A histidine on a helix of the large ribosomal subunit protein uL23 marked one edge of the site for this 82-residue minibinder. Beside it lay hydrophobic side chains and a patch of β-strands bearing lysine and arginine. All structures and binding effects described here came from computation, not from experiment.

Target: MSMTEVKISEERKYDIVRAPVITEKATLIGEHGQVIFRVPLDATKPEIKAAVEGLFKVKVKAVNTLRSKGKVKRFRGTVGKRSDTKKAIVTLAEGHSIDVTTGI

Starting binder: SAEEEARRILRKMRRILRKAERAVRRGRAERFADILTLQLFDVFEEAEEDEGLAEYMEEIEEEFREVYEYIHRKAEEEAARQ

Predicted starting complex, target first:
């Protein structure tokens, strides 16, 4: 079953893929055809697929996301909360890869 | 202390491993693999952001690798059986 395709602007594509998660673990996950991005909270799976396929010229097999709640912090007796974040894990079709360590 | 914080990180990773093991027993390894991987990444980032954990990062990185490899391997095995 395919994900619904959407058309998004070039600006939106770059906003979605602007913040890949770059760690020493990117190589490990990349060996299994996966890349992780920090994405806007309002980014949908179809938008993420369109952005990755369009900018990196690859075929995306799957997109999954996780929204993480910001931590509550106490500072000088005042309670503050960090913003929520969203991550996407993108699985590339066999034979496709993205090198986030050098192409950014 | 730094040791107590490192143990807390490792317990979080082991909890994710136990979730993956339960998913395997229930035939849902493929379904939950990506979400568990993202949860594992969140825990790892928490450790990376704590400069006080530098001396424990080798152990934390090894646990990350073991949990991720389990999650991914079991998902692939399940997909291949369907």

The binder's second helix crossed the target's strands, placing L38 against target I36, T65, L66 and I89, while binder D42 and E45 paired with target K87. Its third helix met the target's helical residues L28, I29 and H32. Every mutation below belongs to the binder, and each mutant was built from the best design so far and compared with it.

The mutant Q39R/H72Y was predicted to be advantageous. On the second helix, R39 rested against target L66, which the glutamine had only grazed. On the third, Y72 kept the histidine's packing against target H32 but gave up its hydrogen bond. Either the long arginine or the larger ring may have covered the surface better. Both were carried forward.

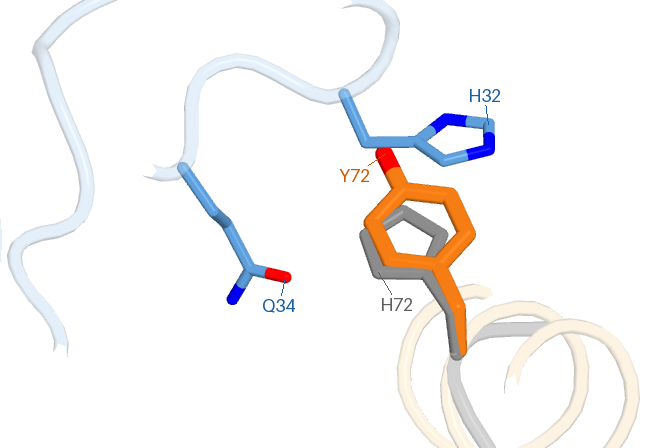
H72Y beside target H32 and Q34, with the old side chain gray, the new one orange and target residues blue. In every panel, a dashed line is a polar contact in that particular model; the description keeps to bonds found in a majority of the models.

With D34E/F41Y/F44L, computed binding went down. The longer E34 traded a hydrogen bond to target Q34 for one to T91. Y41 hydrogen-bonded to target T23 and touched K87, but lost the phenylalanine's contacts with V21, K25 and I29, while L44 still lay against target K25. The new polar contacts may not have repaid those lost, and the mutant was dropped.

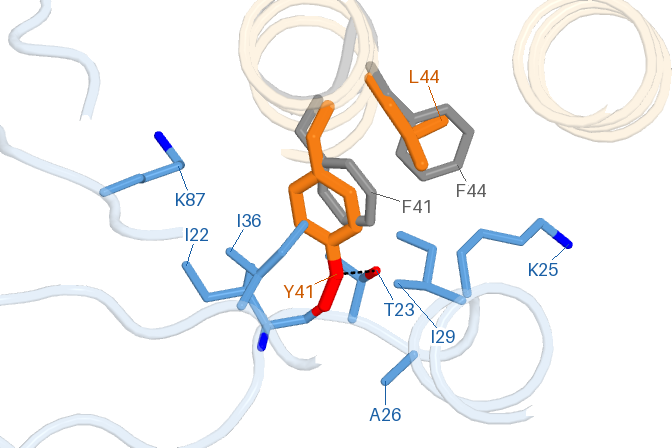
F41Y and F44L near target T23, K25, I29, I36 and K87.

F44W/E48K/Y68W was predicted to destabilize the complex. Both tryptophans kept their predecessors' packing partners, and K48 gained a salt bridge to target E24. However, W68 lacked the tyrosine's hydrogen bond to target Q34, and binder F64 came away from target L28. Larger rings had found no additional partners, and nothing was kept.

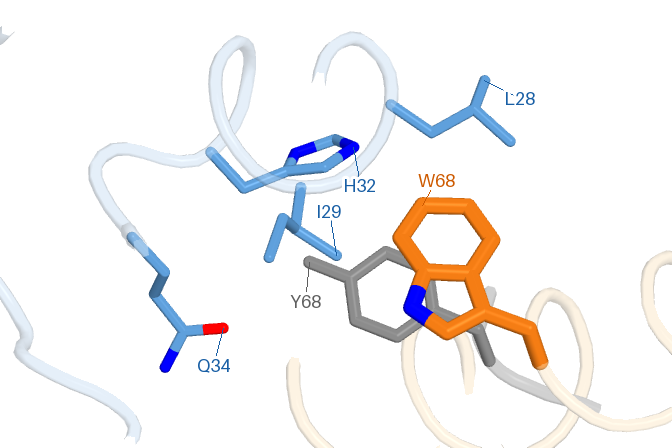
Y68W with target L28, I29, H32 and Q34.

D34S/E45M/E69A brought a predicted loss. Serine lost the aspartate's hydrogen bonds to target Q34 and N64, and methionine could lean on target K87 but could not replace the salt bridges to K87 and R38. E69 had been only marginally involved. Removing the two carboxylates facing the strands was the likelier cause, and all three mutations were discarded.

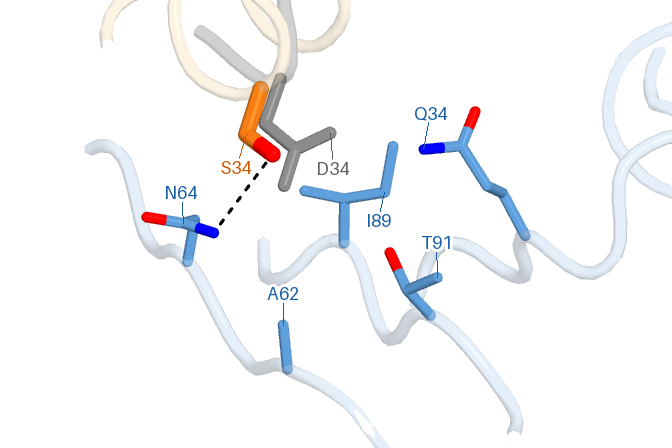
D34S near target Q34, N64 and I89.

For F41M/E45I/R65V, the predicted damage was severe. No reliable binding arrangement emerged, so the new contacts were unknown. The mutant had removed a ring from target V21, I29 and I36, an acid from target R38 and K87, and a long side chain from target L28. The failure could not be assigned to any one of them.

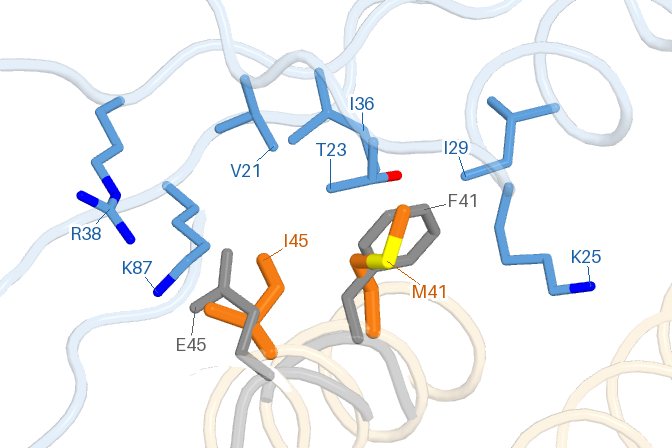
F41M and E45I with target V21, I29, I36, R38 and K87.

Computed binding fell sharply with T37R/Y72N. R37 kept the threonine's contact with target I89 and reached Q34, while N72 touched and hydrogen-bonded to target H32. These contacts did not explain the drop. A bulky charge beside isoleucine, or the loss of the aromatic ring, may have been costly.

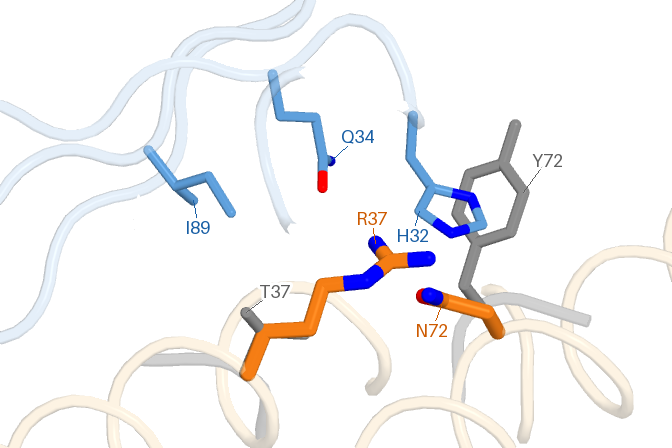
T37R and Y72N near target H32, Q34 and I89.

D42N/F44L/E45V was predicted to be very damaging, and its placement on the target was uncertain. D42 had hydrogen-bonded to target S68 and shared target K87 with E45, which also paired with target R38. Besides shrinking residue 44, the mutant neutralized both acids, plausibly leaving this basic patch without countercharges.

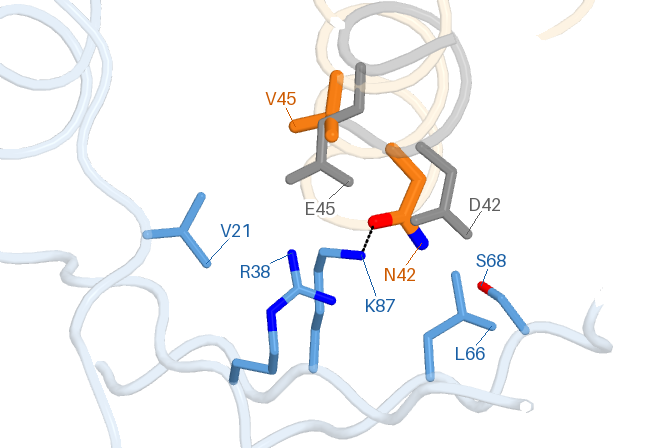
D42N and E45V with target R38, S68 and K87.

A large predicted loss also followed K12G/L38M/F44R, which gave no dependable model of the complex. Glycine removed a positive charge near target K71 but may have weakened the binder's first helix. Methionine replaced the branched leucine on the strands, and arginine put a positive charge where phenylalanine had met target K25. Any of these could have contributed.

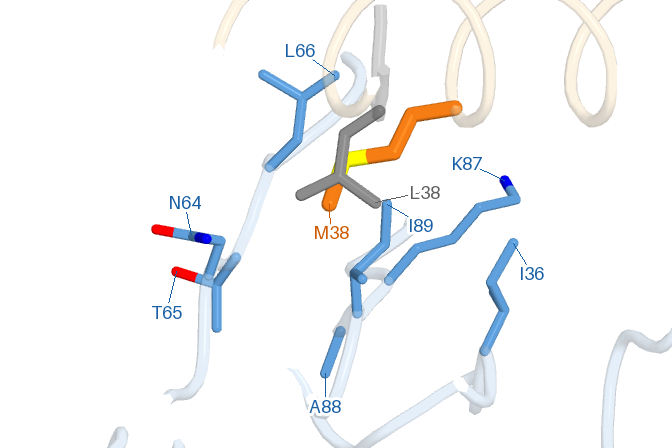
L38M among target I36, T65, L66 and I89.

F41V alone was predicted to stabilize the complex, and it was carried forward. Valine kept contact with target I36 and added K87, while giving up V21, K25 and I29. Binder E61 also gained a salt bridge to target K25, although that had appeared in losing mutants too. The compact side chain may have let the helix settle better against the strands, a reminder that touching more residues need not mean fitting better.

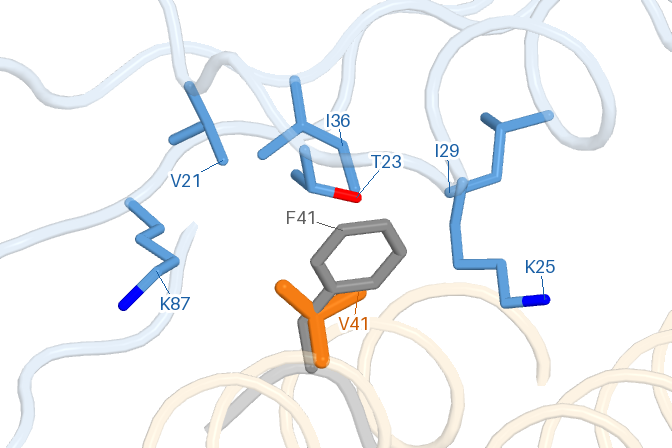
F41V with target V21, K25, I29, I36 and K87.

E61Y/R65E, both on the third helix, lowered computed binding. Y61 still lay against target K25, shedding both the salt bridge to it and an unfavorable approach to target E24. E65 stayed on target L28. Elsewhere, binder L38 and V41 lost contact with target I36, and binder E69 came close to the like-charged target E31. A shifted fit may have been responsible, and the pair was set aside.

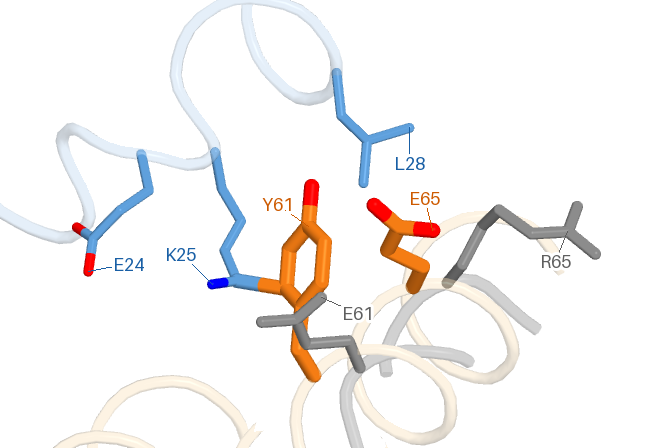
E61Y and R65E beside target E24, K25 and L28.

The mutant R31K/R65E/E69K was likewise predicted to be damaging. Residue 31 had no lasting contact in either form. E65 gained a salt bridge to target K25, but K69 exchanged a hydrogen bond with target H32 for packing on L28, and binder F64 left L28. R65E had now featured in two losses, which cast suspicion on it without isolating it.

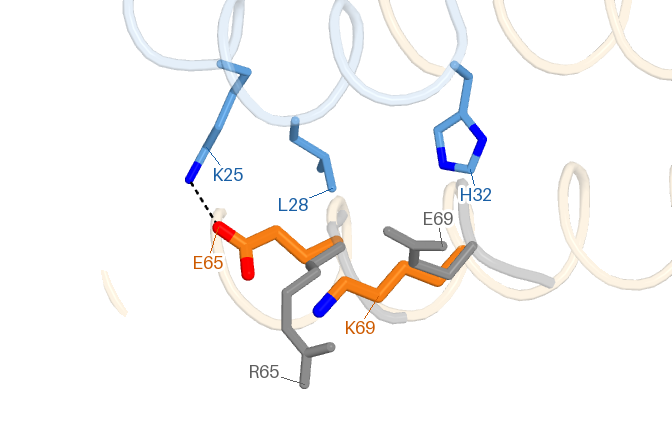
R65E and E69K near target K25, L28 and H32.

L38A/E49D/F64A was predicted to destabilize the complex greatly, and no convincing bound structure was found. The alanines cut back hydrophobic side chains that had covered the target's strands and its K25 and L28. Aspartate shortened an acid that had reached target R82. Lost packing on both helices was a reasonable explanation.

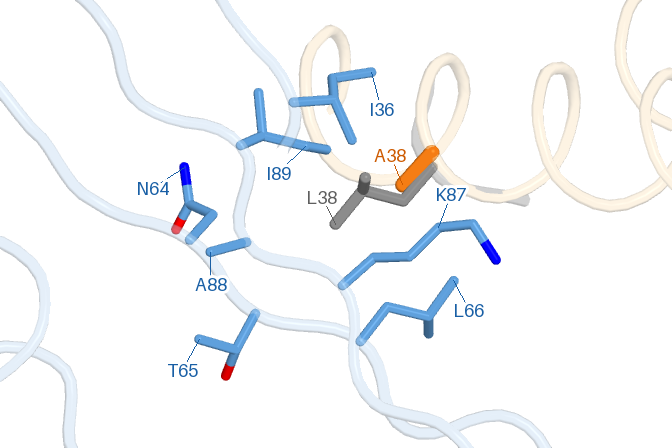
L38A with target I36, T65, L66 and I89.

The single mutation L38F caused a large predicted loss. The ring retained target T65, L66 and I89 and reached K87, but lost I36. Changes spread along the interface: some new packing appeared, but binder D34 lost its hydrogen bond to target Q34, F44 left target K25, and E46 lost its salt bridge to target K71. Phenylalanine probably had the wrong shape for a space that leucine fitted.

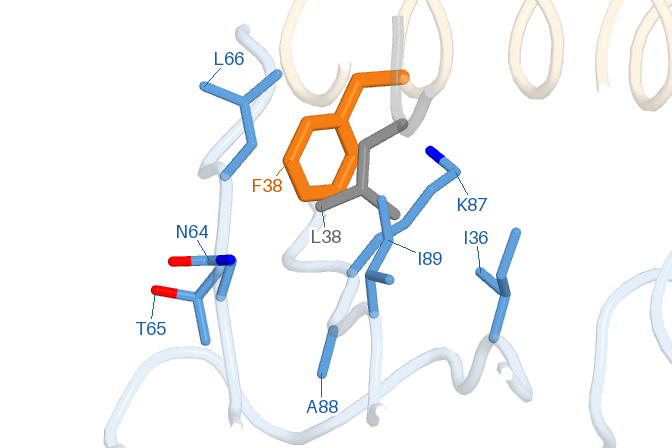
L38F among target I36, T65, L66, K87 and I89.

Computed binding went far down with I35L/L38Y/F44E, leaving no trustworthy contacts to inspect. I35 had only brushed target T65 and L66, and F44 had lain against target K25. Given the result for L38F, another aromatic ring at position 38 was the leading suspect, though the other mutations may have added to the effect.

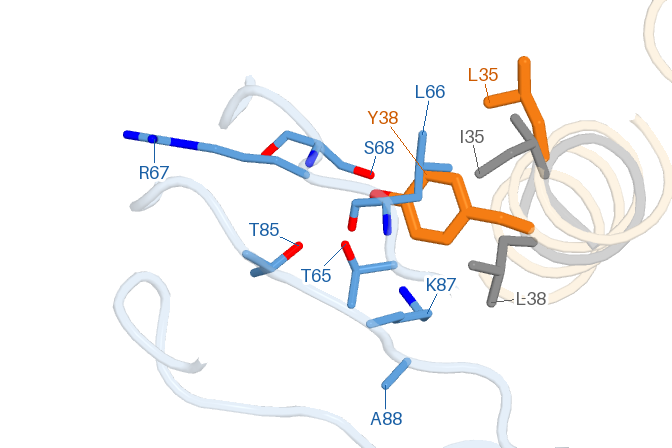
L38Y and I35L laid onto the earlier design's pose, near target T65, L66 and K87.

L38Y/R39G/Y68M was also predicted to be highly damaging, with no well-defined complex. Besides the ring at 38, it put a helix-weakening glycine next door, near target L66. It also removed the tyrosine that had spanned target L28, I29 and H32 and hydrogen-bonded to Q34, so both binding helices were probably affected.

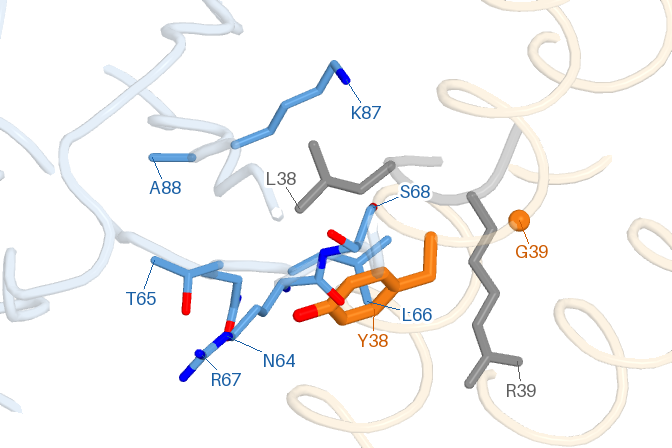
L38Y and R39G laid onto the earlier design's pose, near target T65, L66 and K87.

F44L/E61Y/K74A gave a predicted gain and was kept. L44 preserved the contact with target K25. Y61 lay against both target E24 and K25, replacing a glutamate that had been attracted to one and repelled by the other. Residue 74 made no stable contact before or after, though alanine generally favors helices. F44L and E61Y had each appeared in losing mutants, so their value may have depended on the accompanying mutations, and no single change could be credited.

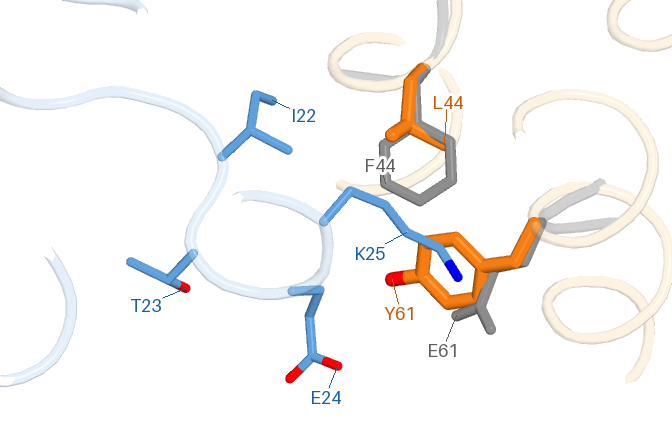
E61Y and F44L beside target E24 and K25.

That mutant was the best design overall, carrying Q39R/F41V/F44L/E61Y/H72Y/K74A. Its interface was modelled with confidence, and it was predicted to bind far better than the starting design.

Final binder: SAEEEARRILRKMRRILRKAERAVRRGRAERFADILTLRLVDVLEEAEEDEGLAEYMEEIYEEFREVYEYIYRAAEEEAARQ

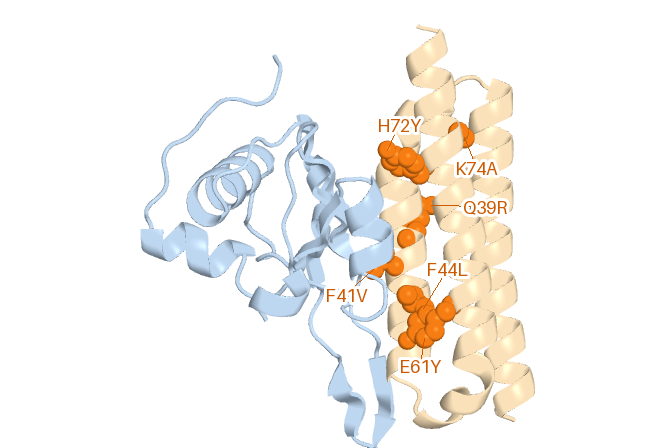
The final complex, with the target pale blue, the binder pale orange and side chains that differ from the start as orange spheres.

Against uL23, the predictions favored a close hydrophobic fit on the strands: leucine at binder position 38, over target I36, T65, L66 and I89, with a compact valine at 41. They favored acids around this center, with binder D34 hydrogen-bonding to target Q34 and N64, D42 meeting target S68 and K87, and E45 pairing with target R38 and K87. On the other side, the best design placed Y68 and Y72 against the helix bearing target H32, with E69 hydrogen-bonding to that histidine and R65 resting on target L28. Uncharged L44, Y61 and F64 covered target K25.

The clearest thing to avoid was an aromatic ring at 38. Neutralizing the acids facing the strands, replacing Y68, making residue 65 acidic and putting glycine in the helices also accompanied predicted losses, although each was tested only alongside other mutations.